The starting design was a 64-residue helical minibinder directed at the CRISPR system Cms protein Csm2. It had no reliably predicted position on the target. All structures and effects described here were computed, and none was confirmed by experiment.

Target sequence: MSNGGLPKIVFWADEKAEMINPDLFSTVAEAWAKKIKEVGKIAKDKNKISQIRKFYDEVLLFSDRVKNEDQFKKMLPYLKMLNAKAAYADGRNHITKEFKDFIQDCVSLVNTKKDFDIFVKFFEAFMGFYRYYDELFDRRMRR

Starting binder: MSEREEAIKLFEEFHRVVRELAKKGELTDEIAFLFAEYVGEVFNGEPTEEVLEEMREYIRKYRQ

Co-folded model of the target and the binder:
């Protein structure tokens, strides 16, 4: 099972109490970033940061436009189009299944403006760890 | 050591603090959000001295 070693992505420890999953931005974001970088290197250098960043930049564009629940509801179908874009990028051998799964899992959890706000922050943490492991793996390769 | 290498080492120390707080059940949403911002600023941008000093203050506070 290819993703059995990755932690499940869950935004809320208690959504009604607005308690965020305490592992989300640290342990979960780090584990997914590390794995996606690792498998991309093995798969002939897929998951280049330029390819990953295209998705993050689109999420940021949505974040700039979506300030309330009504705007979120109107933009939700376009957010879900990220699934199709990930399938395209996978089919063109730019990304691996693990990053496609990352996108699909995250998008499936976004049903409200509050969910979307957490997703934006989670993706931000993921991108930071992704850059961190990109630099760390380069240092190891030079040894 | 470059300023970037110093920022990365500082972040690694803060990351350990955050993981310890989460393990103890003491990680607040406020600190969790700041952690996400600091990860982004250190690795995707150029962190300001203000950000680095904020990390130092949290490290000192929670390493006691």

## Arginine at 37

The variant with E to R at position 37, in the binder's second helix, showed reduced predicted binding. The change reversed a charge, but neither version docked convincingly, so no contact explained the loss.

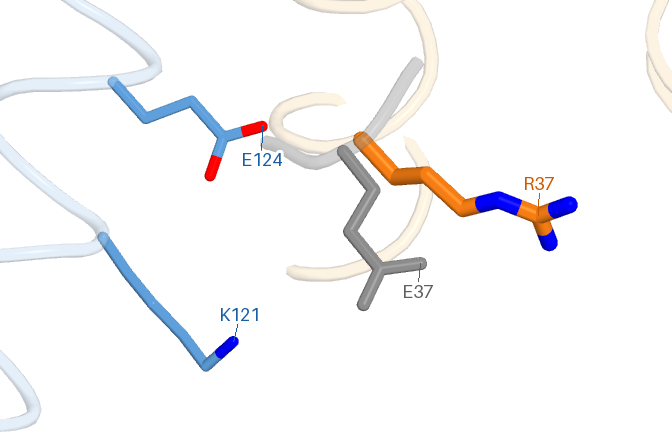
E to R at position 37 near target K121 and E124, with the old side chain gray, the new one orange and target residues blue. Each close-up shows one of several predicted models, with close polar atoms joined by dashes; some don't hold up in repeat predictions, and the text doesn't count them.

## Aspartate at 22

Changing A to D at position 22, in the first helix, weakened predicted affinity. A small nonpolar side chain became an acid, but the placement stayed uncertain and the cause could not be traced.

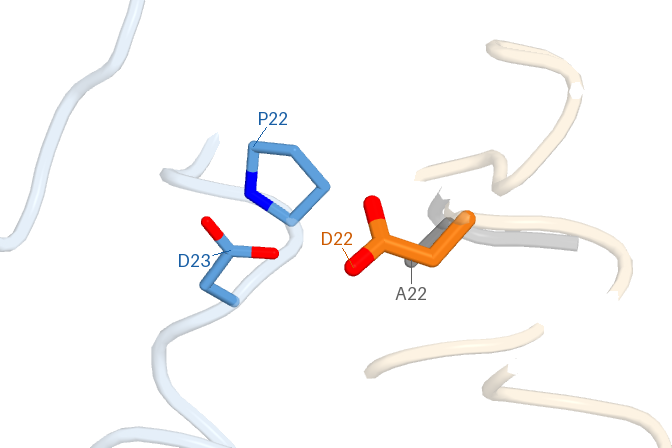
A to D at position 22, with target P22 and D23.

## Aspartate at 37

The binder carrying E to D at position 37 roughly matched the parent sequence in predicted binding. The shorter side chain kept the negative charge, and the binder still had no settled position.

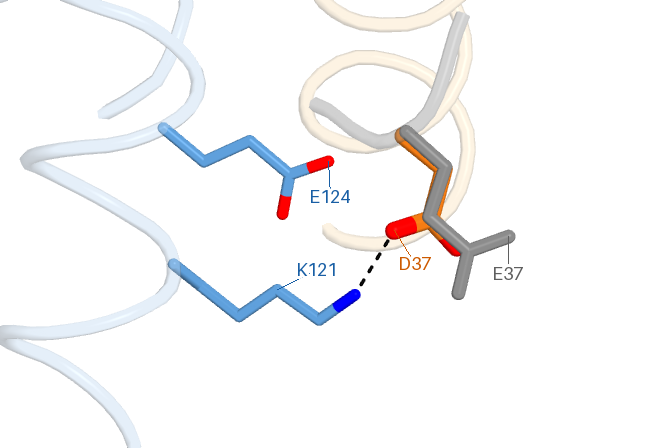
E to D at position 37, with target K121 and E124.

## Leucine at 33

F to L at position 33, in the second helix, was estimated to boost binding greatly. The binder now docked in a defined way, with L33 against target I20, F25 and K121. Leucine is hydrophobic like phenylalanine but smaller and more flexible, so it may have fitted where the ring could not. This variant became the parent sequence.

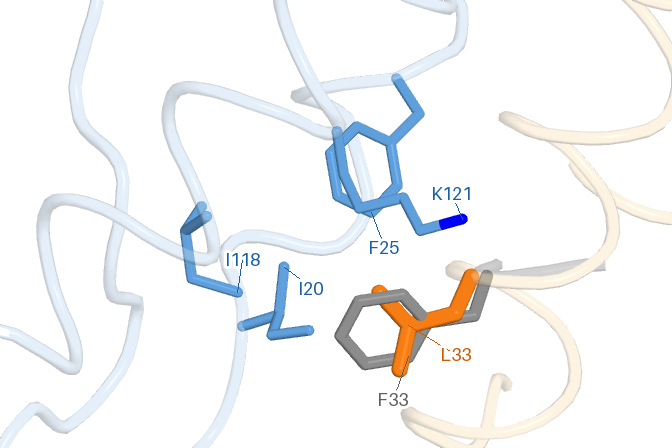
F to L at position 33, with target I20, F25, I118 and K121.

## Leucine at 29

The variant with D to L at position 29, early in the second helix, was predicted to bind far worse. D29 had rested against target I20 and hydrogen-bonded to its backbone. Leucine's side chain cannot form such a bond, which may explain why the docking became uncertain.

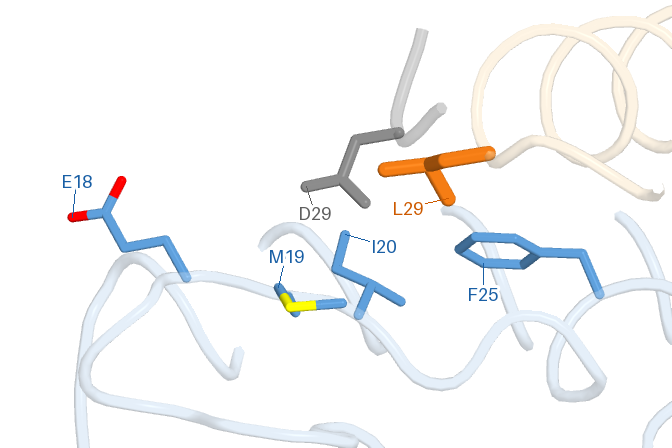
D to L at position 29, with target E18, M19, I20 and F25.

## Alanine at 39

Much weaker binding was computed for V to A at position 39. In the second helix, V39 had nestled against target A125, G128 and F129, and the variant had no dependable placement. Alanine was probably too short to fill the space over the target's small alanine and glycine.

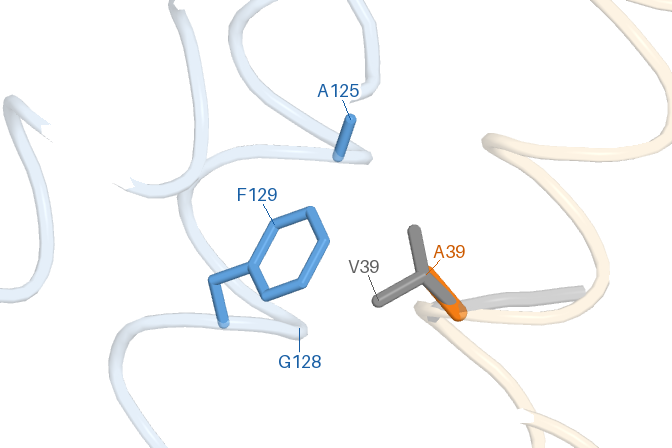
V to A at position 39, laid onto the parent's pose, with target A125, G128 and F129.

## Lysine at 32

The variant with A to K at position 32 showed reduced predicted binding. A32, in the second helix, had touched target F25, whereas lysine formed a salt bridge with target D23, and the binder shifted. Binder F11 moved from target F129 to Y132, and binder E12 reached Y132 and paired with R139. Binder H15 and A22 lost target F129 and P22, respectively. The new charge pairs apparently did not repay the lost packing.

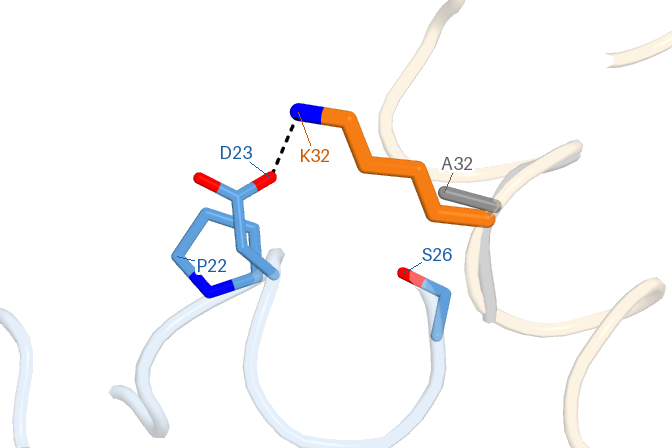
A to K at position 32, with the old binder laid onto the new pose beside target P22, D23 and S26.

## Threonine at 19

Changing R to T at position 19, in the first helix, weakened predicted affinity. R19 had only grazed target T27, and threonine made no lasting contact. Binder H15 gained a hydrogen bond to target E30, but binder L33 and A36 both lost target K121. The cost may have been indirect, since threonine's branching near the backbone suits helices poorly.

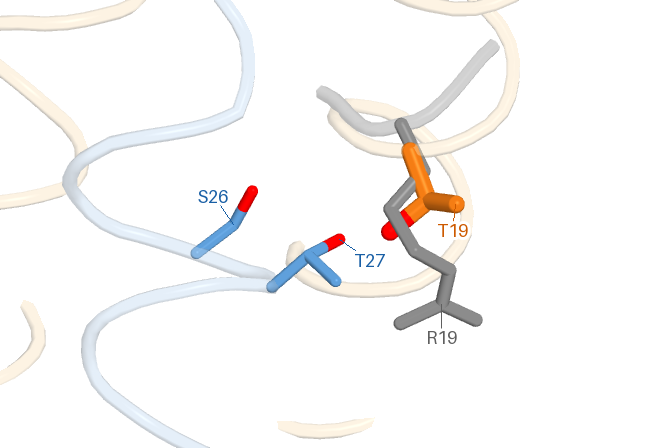
R to T at position 19, with target S26 and T27.

## Lysine at 36

The binder carrying A to K at position 36, midway along the second helix, underperformed the parent sequence in predicted binding. Lysine kept alanine's contacts with target F25 and K121 and added a salt bridge to E124. Binder I8 and E12 reached target Y132, and binder N44 hydrogen-bonded to the E124 backbone. However, binder A22 left target P22 and binder A32 left F25, suggesting that the longer side chain unseated that end of the interface.

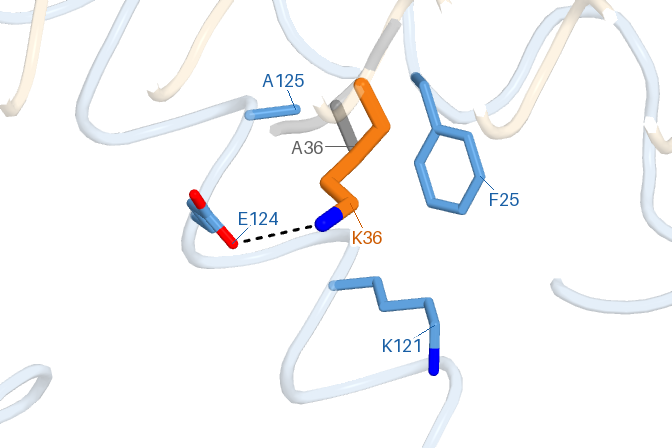
A to K at position 36, with target F25, K121, E124 and A125.

## Tyrosine at 43

F to Y at position 43, late in the second helix, was estimated to boost binding. Phenylalanine had lain against target G128, R131 and Y132, while tyrosine met G128, F129 and Y132. Binder N44 picked up R131, and binder F11 lost F129. No hydrogen bond appeared for the new hydroxyl, so the gain may have come from a better-seated ring. The change joined L33 in the parent sequence.

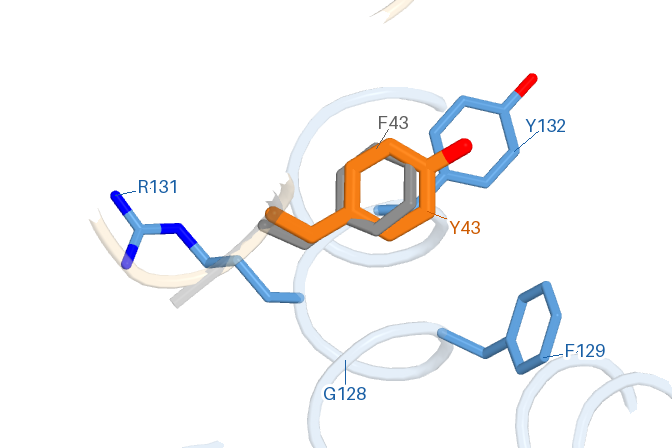
F to Y at position 43, with target G128, F129, R131 and Y132.

## Leucine at 36

The variant with A to L at position 36 was predicted to bind far worse. Alanine had sat close against target F25 and K121, and with leucine the docking became unreliable. The site seemed short of room, and leucine lacks the slender, flexible chain that had let lysine reach E124.

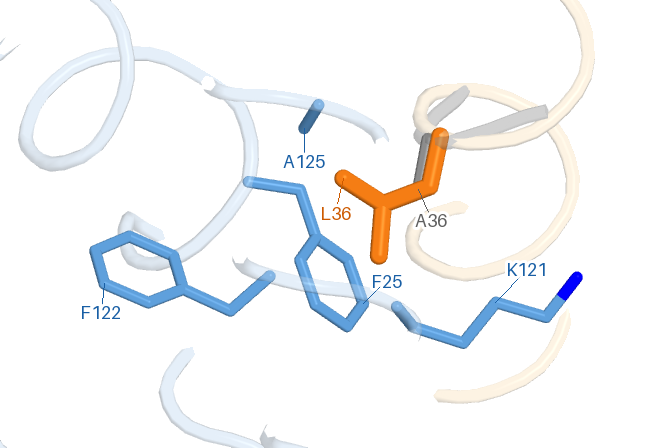
A to L at position 36, laid onto the parent's pose, with target F25, K121, F122 and A125.

## Glutamine at 43

Much weaker binding was computed for Y to Q at position 43. Tyrosine had covered target G128, F129 and Y132, while the glutamine variant found no stable placement. A flexible amide was probably a poor substitute for a flat ring over glycine and its aromatic neighbours.

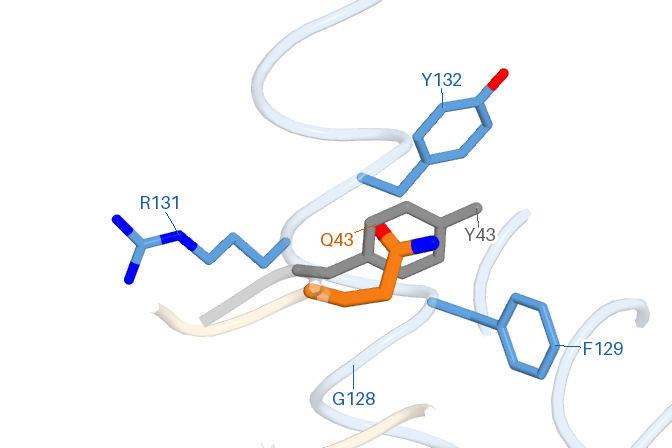
Y to Q at position 43, with target G128, F129, R131 and Y132.

## Valine at 29

The variant with D to V at position 29 showed sharply reduced predicted binding. D29 had touched target M19 and I20 and hydrogen-bonded to the I20 backbone. Valine, like leucine, left the docking uncertain, suggesting that hydrophobic contact could not replace that bond.

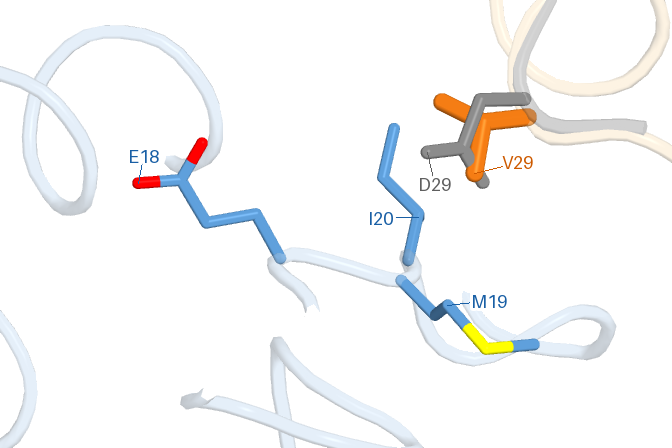
D to V at position 29, laid onto the parent's pose, with target E18, M19 and I20.

## Tryptophan at 15

Changing H to W at position 15, in the first helix, greatly weakened predicted affinity. Tryptophan kept histidine's contact with target F129 and also reached E30. Binder Y43 lost F129, however, and binder N44 traded its contact with target R131 for a hydrogen bond to R53. The larger ring may have crowded the area around F129 and displaced Y43.

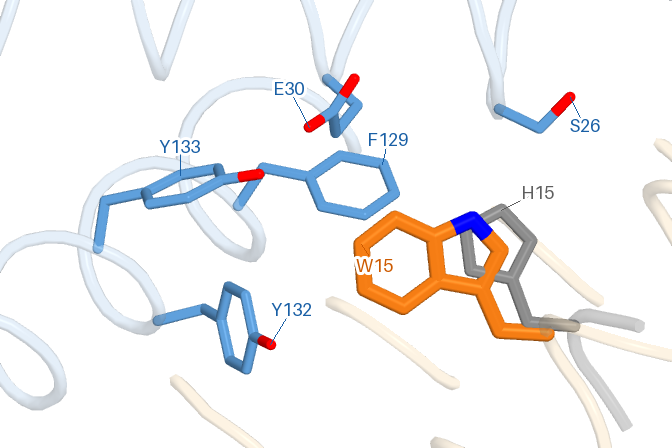
H to W at position 15, with target S26, E30, F129, Y132 and Y133.

## Valine at 36

The binder carrying A to V at position 36 fell far behind the parent sequence in predicted binding. The fit against target F25 and K121 gave way to an undefined placement. Even this modest added bulk seemed too much, and valine also favors helices less than alanine does.

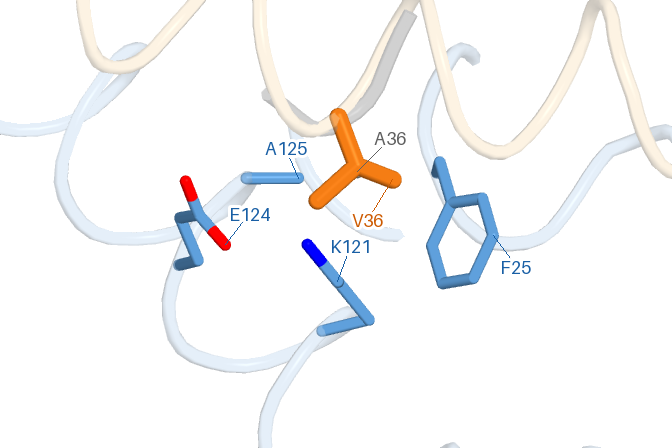
A to V at position 36, laid onto the parent's pose, with target F25, K121, E124 and A125.

## Leucine at 29 with Y43

D to L at position 29, now in the parent sequence containing Y43, was estimated to diminish binding greatly. Aspartate's contacts with target M19 and I20 again gave way to uncertain docking. Y43 evidently could not offset the missing backbone hydrogen bond.

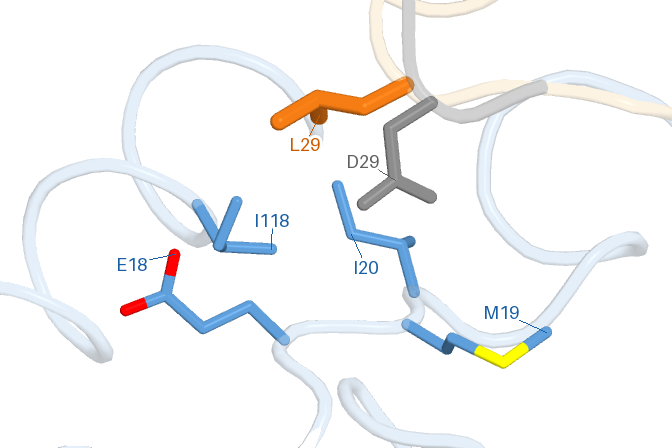
D to L at position 29, with target E18, M19, I20 and I118.

## Asparagine at 29

The variant with D to N at position 29 was predicted to bind better. Asparagine no longer touched target M19, but kept the packing and backbone hydrogen bond at I20 and also bonded to the backbone of E18. Its amide can donate as well as accept hydrogen bonds, which likely suited this loop, and losing a negative charge near E18 may have helped. N29 was carried into the parent sequence.

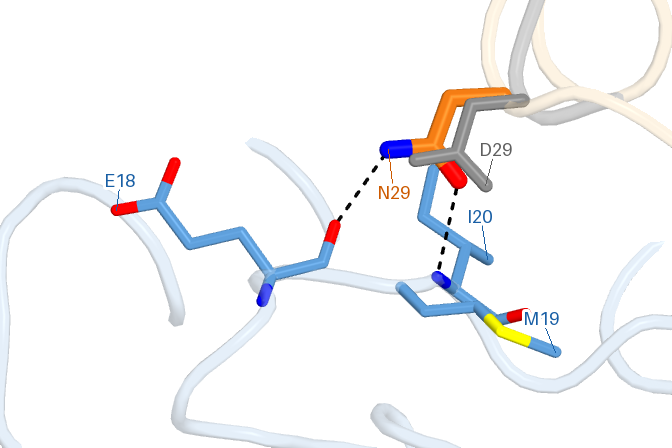
D to N at position 29, with target E18, M19 and I20.

## Leucine at 19

Essentially unaltered binding was computed for R to L at position 19. Arginine had skimmed target T27, and leucine only brushed S26 and T27. This peripheral site apparently needed no charge, and leucine, unlike threonine, sits comfortably in a helix.

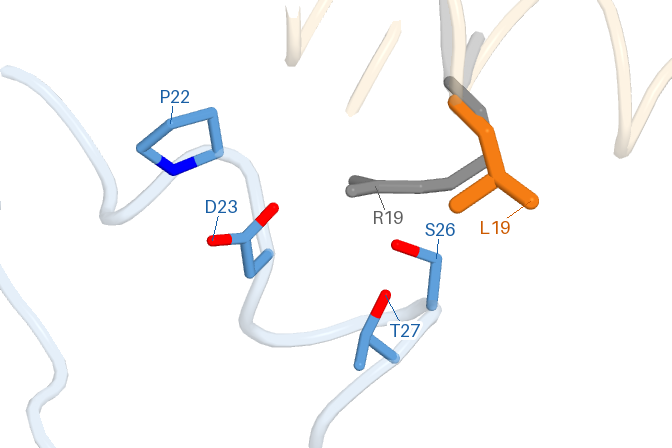
R to L at position 19, with target P22, D23, S26 and T27.

## Glutamate at 22

The variant with A to E at position 22 showed greatly reduced predicted binding. Alanine had rested on target P22. Glutamate hydrogen-bonded to target S26 but came close to the negative charge of D23, and binder Y43 lost target F129. Repulsion probably outweighed the new bond, and might also have affected the earlier aspartate variant.

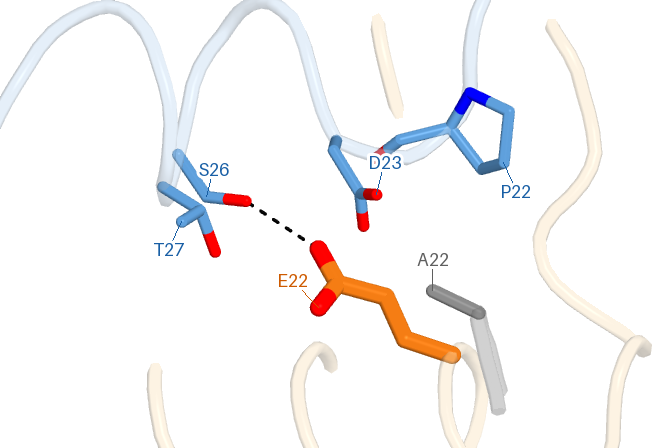
A to E at position 22, with target P22, D23, S26 and T27.

## The final design and what the predictions favored

The best design combined F to L at position 33, F to Y at position 43 and D to N at position 29. It had a confidently modelled interface and far better predicted binding than the start.

Final binder: MSEREEAIKLFEEFHRVVRELAKKGELTNEIALLFAEYVGEVYNGEPTEEVLEEMREYIRKYRQ

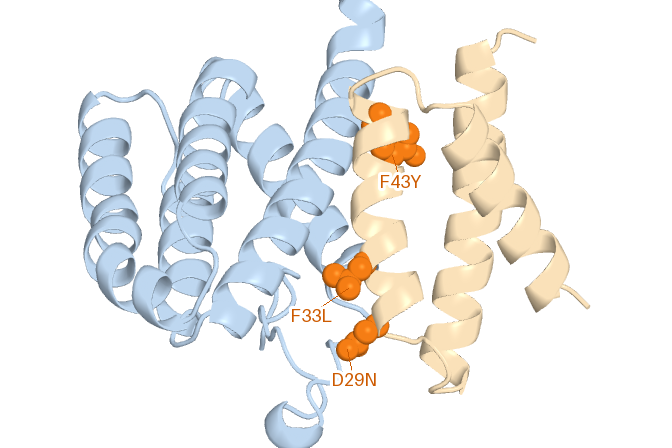
The final complex, with the target pale blue, the binder pale orange and side chains that differ from the start as orange spheres.

The binder's second helix carried most of the interface. At one end, the predictions favored a small polar side chain at 29, best an asparagine, bonding to the backbone of target E18 and I20. In the middle, they favored leucine at 33 against target I20, F25 and K121, with alanines at 32 and 36 close to F25. Further along, they favored valine at 39 over target A125, G128 and F129, and an aromatic ring at 43, preferably tyrosine, against G128, F129 and Y132.

Binder H15 on target F129 and binder A22 on target P22 were best left as they were. The roles of binder L27 (on target P22), F35 (on F25, S26 and F129), N44 (on R131) and R4 (a salt bridge with E135) went untested.

The predictions disfavored hydrophobic residues at 29, extra bulk at 15, 32 or 36, shrinking 39, removing the ring at 43, acids at 22 and threonine at 19. Added salt bridges did not pay when they came at the expense of close packing.